Client: How can a nanobody grip a site where greasy methionines and leucines sit among small polar side chains and exposed backbone? The target is a DUF2267 domain-containing protein from Hyphomicrobiales.

Target sequence: MNEIISRIAAAAGISEETALEAVTIILNFLKKDGPQEEVDKVIAAMPGAENLVSAEERGGGMLGNMLGGAMGAMGALNKLTSAGLDMGEIQTVTRELVKVAREHAGDEIVDKVIDGIPGLGQIV

Starting nanobody: QVQLVESGGGLVQPGGRLRLSCAASGFTDDIYMIQWYRQSPGTERELVAAILLSTGFTDYGDSVKGRFTISRDNAKTTVYLEMNSLKPEDTATYYCSALRATVKYWGRGTQVTVSS

This is the structural model for those sequences.
């Protein structure tokens, strides 16, 4: 996971702390709103990704409390902006994370995740 | 600096309709999303509707889906919330919010009261 975070941080021109927070937000969004079986396979395929989803859920990733429970792609964008990313950085992080996910889990599973989430294709 | 001004709130009977407006001014060119929230006394702000300005993609909270519609005027930086089939539970202060760069801007809110 550290190598994946460093790669994403370098691609987006952001700190590793910001990249870790952004990836955590995205993985928890996918876990909650994506097709469950396919998302679980992607998370299992990426080293250490399951720790980020569990930690987010245990820590109560609570940007959602202020948002009134909407967790779609629009809610994820709201959380990412609050974490200090602009739209260009969000797009780069998401694209690089998708690329990493394809490398570890294969294109077919990742395509199913992207297709299974309303609005995600509008961002990537 | 972005300024947001909501309008169109008021008192309406159950089953009625209202149209809220959110007018954005200032440095609006890089706003990429506008959202409507609502808050009743003693509750947290609830995200009601959102629109992604680059594509026009919209999303809604479950409690309002099918009754509320968010839209925008592309010639102006004004976003609307059309509220139909209003219920007493829709009574709240409604806020618009704009996301620009890394900053979230808020309006002052407009009151909607649904009561017979």
């Amino acid at each position: 996971m550290n190598e994946i975070i460093s790669r994403i941080a370098a691609a987006a021109g952001i700190s590793e702390e910001t990249a870790l927070e952004a990836v955590t937000i995205i993985l928890n969004f996918l876990k909650k709103d994506g097709p469950q079986e396919e998302v679980d396979k992607v998370i299992a395929a990426m080293p250490g990704a399951e720790n980020l989803v569990s930690a987010e859920e245990r820590g109560g990733g609570m940007l959602g409390n202020m948002l009134g429970g909407a967790m779609g792609a629009m809610g994820a964008l709201n959380k990412l902006t609050s974490a200090g990313l602009d739209m260009g950085e969000i797009q780069t992080v998401t694209r690089e994370l998708v690329k990493v996910a394809r490398e570890h889990a294969g294109d077919e599973i990742v395509d199913k995740v992207i297709d299974g989430i309303p609005g995600l294709g509008q961002i990537v | 600096q972005v300024q947001l001004v909501e309008s169109g709130g008021g008192l309406v009977q159950p089953g009625g309709r209202l149209r809220l407006s959110c007018a954005a001014s200032g440095f609006t060119d890089d706003i990429y999303m506008i959202q409507w929230y609502r808050q009743s006394p003693g509750t947290e702000r609830e995200l009601v509707a959102a629109i992604l300005l680059s594509t026009g993609f919209t999303d809604y909270g479950d409690s309002v889906k099918g009754r509320f519609t968010i839209s925008r005027d592309n010639a102006k930086t004004t976003v609307y919330l059309e509220m139909n089939s209003l219920k007493p539970e829709d009574t709240a202060t409604y806020y618009c919010s704009a996301l620009r760069a890394t900053v979230k801007y808020w309006g002052r809110g407009t009151q909607v009261t649904v009561s017979s």

Consultant: Nonpolar surface needs covering without stranding polar groups. Every structure and outcome here is computed rather than measured, with effects judged by comparing predicted interfaces. Numbering is sequential along each chain, and mutations are always on the binder.

Client: The first step is Q35N in CDR1. What does the glutamine touch?

Consultant: That is unclear, since the starting nanobody has no reliable placement. The mutation is predicted to be beneficial, giving our working design. N35 hydrogen bonds to target N78, perhaps because the shorter amide sits at a suitable distance.

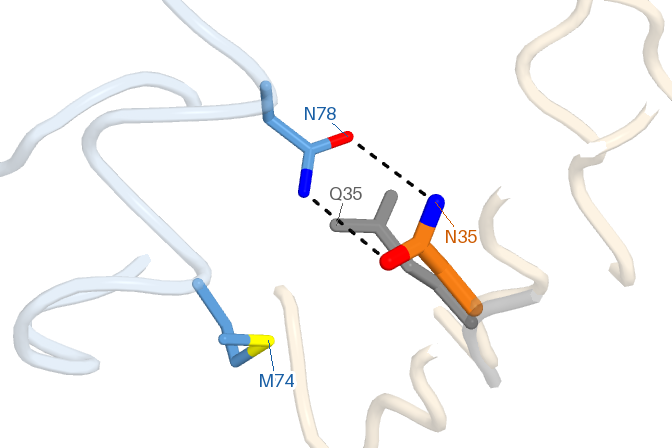
Q35N near target M74 and N78, with the old side chain gray, the new one orange and target residues blue. The close-ups each come from a single predicted structure, whose polar contacts are dashed; the text goes by what most predictions agree on, which may be fewer bonds.

Client: What about Y32L with F57L?

Consultant: Y32 hydrogen bonds to target T81 and rests against M87, while F57 in CDR2 covers target M74, P118, G119 and Q122. The pair is predicted to be severely damaging and is dropped. No convincing pose remains; losing either ring could be responsible.

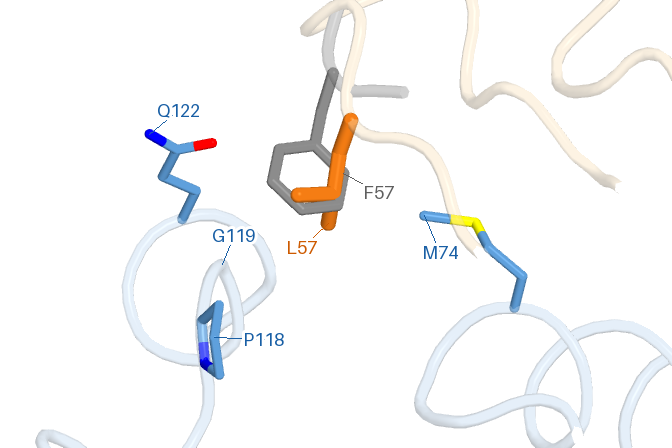
F57L near target M74, P118, G119 and Q122.

Client: And L52F with T102L?

Consultant: L52 in CDR2 meets target M74, and T102 in CDR3 lies along target G84, L85 and D86. These are expected to hurt badly, so both old residues stay. The placement becomes uncertain, possibly through crowding by either larger side chain.

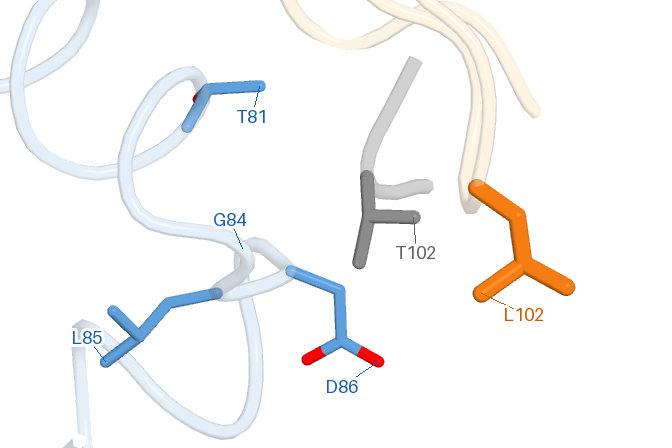
T102L near target T81, G84, L85 and D86.

Client: Next are L99V and K104H, in CDR3.

Consultant: L99 contacts target N78 and T81; K104 leans on N78 and hydrogen bonds to S82. The combination is predicted to be advantageous and joins the working design. V99 keeps T81, and H104 hydrogen bonds to both T81 and S82, although binder Y32 and Y37 each lose a hydrogen bond. Histidine plausibly suits those neighboring hydroxyls, but valine may contribute too.

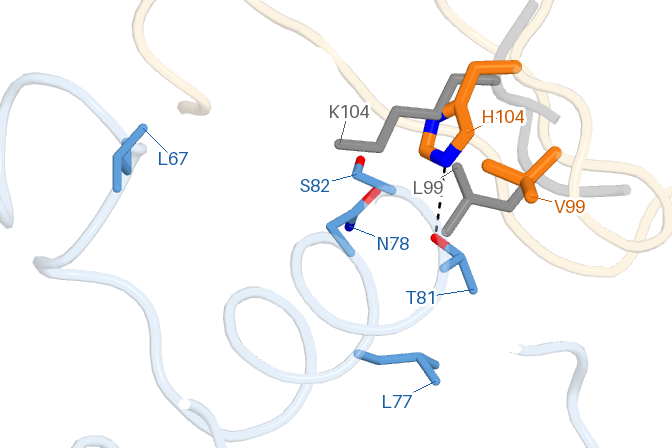
K104H and L99V near target N78, T81 and S82.

Client: What does F57H do?

Consultant: F57 spans target M74, P118, G119 and Q122. Histidine is predicted to be neutral, and phenylalanine stays. H57 retains only M74 and G119, suggesting that a flat ring over those two is sufficient.

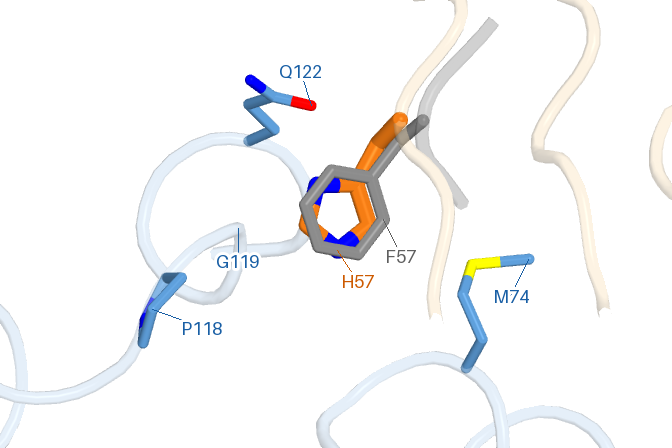
F57H near target M74, P118, G119 and Q122.

Client: How about L52Y with D59H, in CDR2?

Consultant: L52 touches target M74. D59 nestles against target M71, G72 and M74, hydrogen bonding to the backbone of A73 and M74. This variant is predicted to bind far more weakly and is discarded. It has no dependable pose. Tyrosine may be too bulky, or histidine may poorly replace a carboxylate that accepts backbone NH bonds.

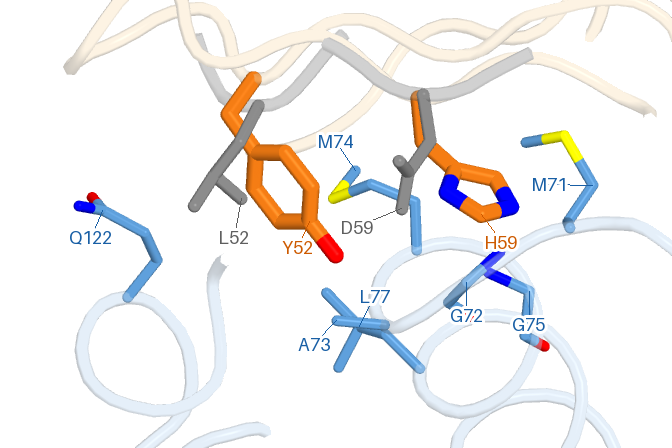
D59H and L52Y near target M71, G72, A73 and M74.

Client: Then V99P with T102R?

Consultant: V99 sits on target T81, and T102 on G84, L85 and D86. The pair is expected to hurt and is not kept. P99 still touches T81, and R102 forms salt bridges with target D86 and E89, but binder D59 loses its bond to the A73 backbone. The new charge pairs may not repay that loss, or proline may strain the loop.

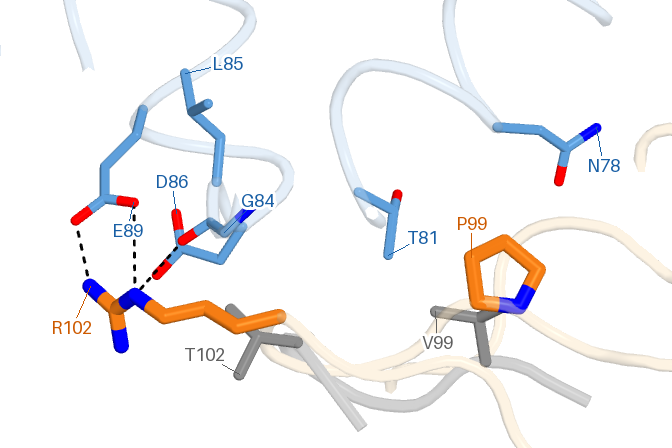
T102R and V99P near target T81, G84, D86 and E89.

Client: And V99I alone?

Consultant: Valine's partner is target T81. The extra carbon is predicted to be deleterious, so valine remains. I99 keeps T81 and binder Y37 regains a hydrogen bond to target N78, but D59 loses both bonds to the target backbone. The larger side chain may nudge the nanobody enough to disturb that distant anchor.

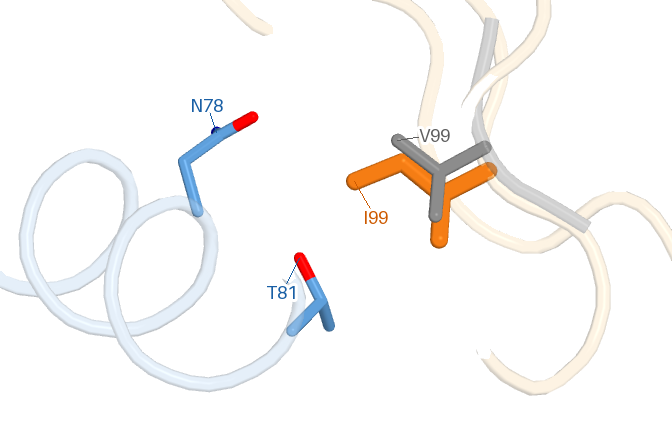
V99I near target N78 and T81.

Client: What happens with Y32L and F57Y?

Consultant: Y32 now rests on target T81 and M87; F57 covers M74, P118, G119 and Q122. Together they are expected to help, and both enter the working design. L32 keeps M87, while binder M33 picks up T81. Y57 reaches target I123 and hydrogen bonds to the P118 backbone, a plausible benefit of its hydroxyl. This casts suspicion on F57L in the earlier pair, though the background differs.

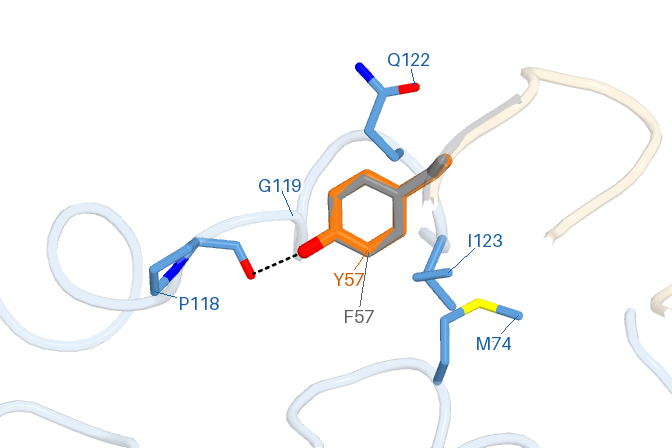
F57Y near target M74, P118, G119, Q122 and I123.

Client: Next, A101G with T102H in CDR3?

Consultant: A101 only grazes target T81, and T102 lies against G84, L85 and D86. The variant is predicted to bind more tightly and becomes the working design. G101 brushes T81, L85 and D86, while H102 settles on T81 and G84. Glycine may let the loop seat the ring, but their contributions cannot be separated.

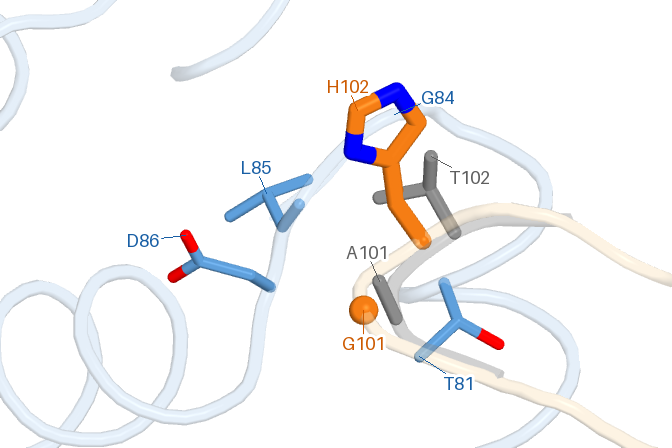
T102H and A101G near target T81, G84, L85 and D86.

Client: What about M33I with T58A?

Consultant: M33 in CDR1 stretches across target M74, L77, N78 and T81; T58 in CDR2 just skims M74. Predictions make this pair strongly deleterious, so it is dropped. I33 misses T81, A58 has no consistent partner, and the nanobody shifts, breaking D59's bonds to the target backbone. Branched isoleucine may lack methionine's reach, though T58A could also matter.

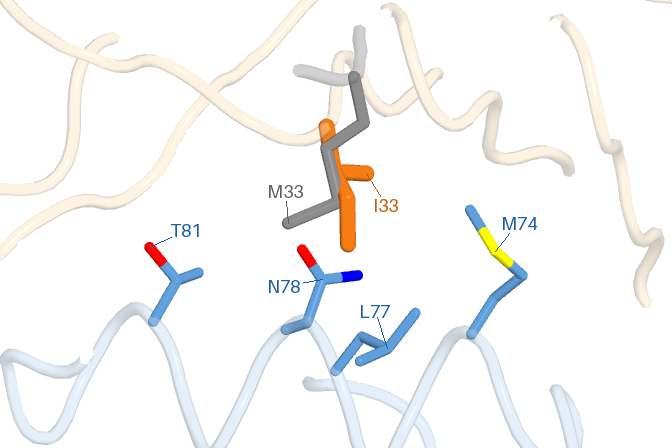
M33I near target M74, L77, N78 and T81.

Client: And V99I with H102S?

Consultant: V99 touches target T81, and H102 covers T81 and G84. The predicted effect is very damaging; neither is kept. I99 adds target N78 and S102 trades T81 for L85, while binder M33 loses N78 and T81. Isoleucine was unfavorable alone, and removing the ring may compound that.

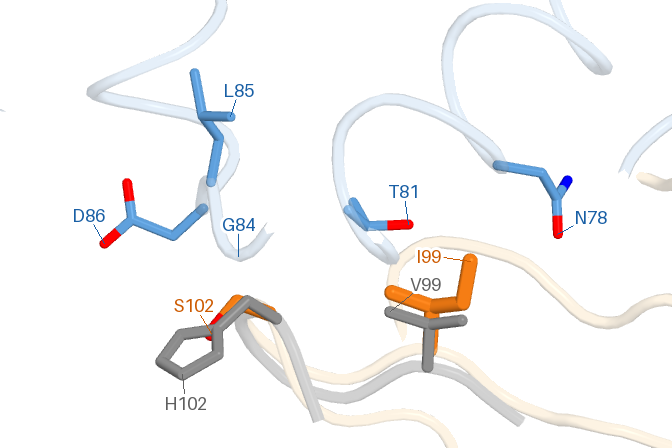
H102S and V99I near target N78, T81, G84 and L85.

Client: How do N35Y and D59R fare?

Consultant: N35 hydrogen bonds to target N78, and D59 to the backbone of A73 and M74. Replacing both is expected to hurt greatly, so the working design stands. No credible pose emerges. Tyrosine may overcrowd its site, and arginine's side chain cannot accept bonds from backbone NH groups; either could suffice.

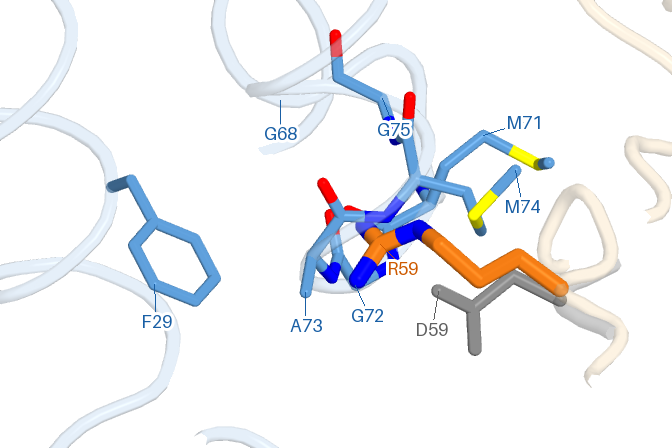
D59R near target M71, G72, A73 and M74.

Client: What about L32S?

Consultant: L32 rests against target M87. Serine is predicted to be tolerated, without a gain, so leucine stays. S32 still meets M87, although binder L52 loses target I123. A large hydrophobic side chain seems unnecessary here.

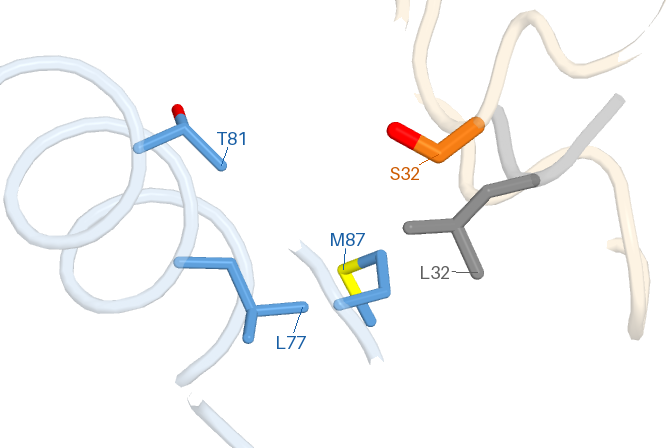
L32S near target L77, T81 and M87.

Client: And L32H with H104L?

Consultant: L32 contacts target M87, while H104 hydrogen bonds to T81 and S82, including the S82 backbone. Much weaker binding is predicted, and both are set aside. H32 keeps M87, but L104 merely brushes N78, and binder D59 loses its bonds to the target backbone. Leucine's inability to replace histidine's hydrogen bonds is the likelier cause, though it is not isolated.

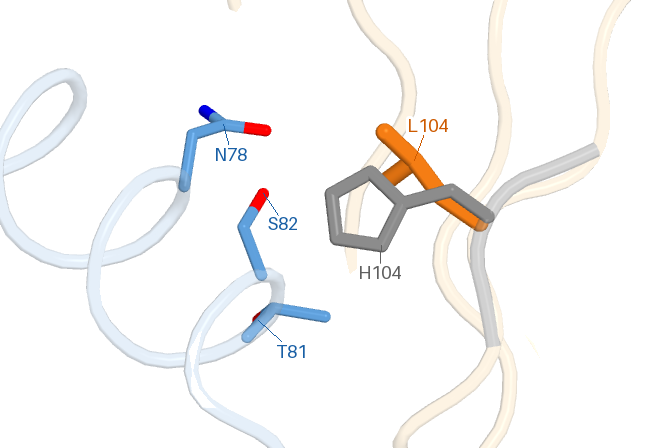
H104L near target N78, T81 and S82.

Client: What does M33W do?

Consultant: M33 lies across target M74, L77, N78 and T81. Tryptophan is predicted to be highly damaging, so methionine stays. The nanobody has no trustworthy placement, probably because the rigid indole cannot fit where a slender, flexible chain does.

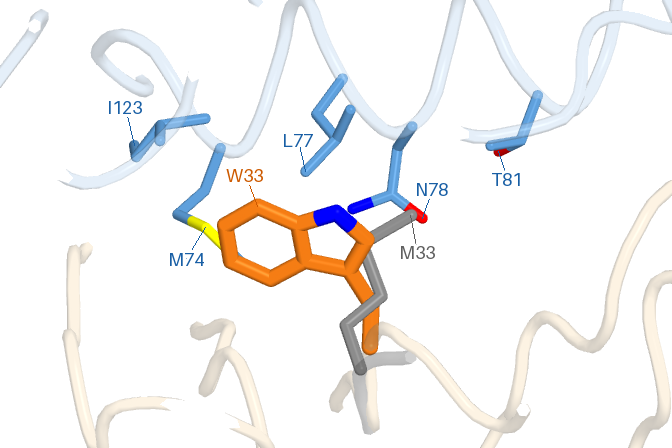
M33W near target M74, L77, N78 and T81.

Client: Which design comes out best?

Consultant: The one carrying Y32L, Q35N, F57Y, L99V, A101G, T102H and K104H. It is predicted to bind far more tightly than the start, with moderate confidence in its interface.

Final sequence: QVQLVESGGGLVQPGGRLRLSCAASGFTDDILMINWYRQSPGTERELVAAILLSTGYTDYGDSVKGRFTISRDNAKTTVYLEMNSLKPEDTATYYCSAVRGHVHYWGRGTQVTVSS

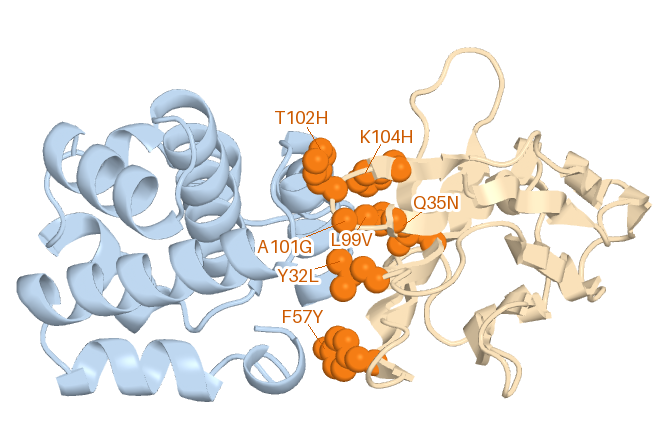
The final complex, with the target pale blue, the binder pale orange and side chains differing from the start as orange spheres.

Client: So what does this target want from a binder?

Consultant: The predictions favor nonpolar cover around target M74, from a flexible M33, a modest L52 and a ring at binder position 57, with tyrosine in the best design. Around that, they favor compact polar partners: N35 for target N78, D59 for the backbone of A73 and M74, and H104 for T81 and S82. Near target T81, they prefer a small V99 and the G101 and H102 pairing, while binder position 32 accepts leucine or serine.

They disfavor tryptophan at 33 and isoleucine at 99. Evidence from paired mutations also cautions against aromatics at 35 or 52, leucine at 57 or 104, and replacing D59. New contacts, even salt bridges, come with poorer predictions whenever D59 loses hold of the target backbone.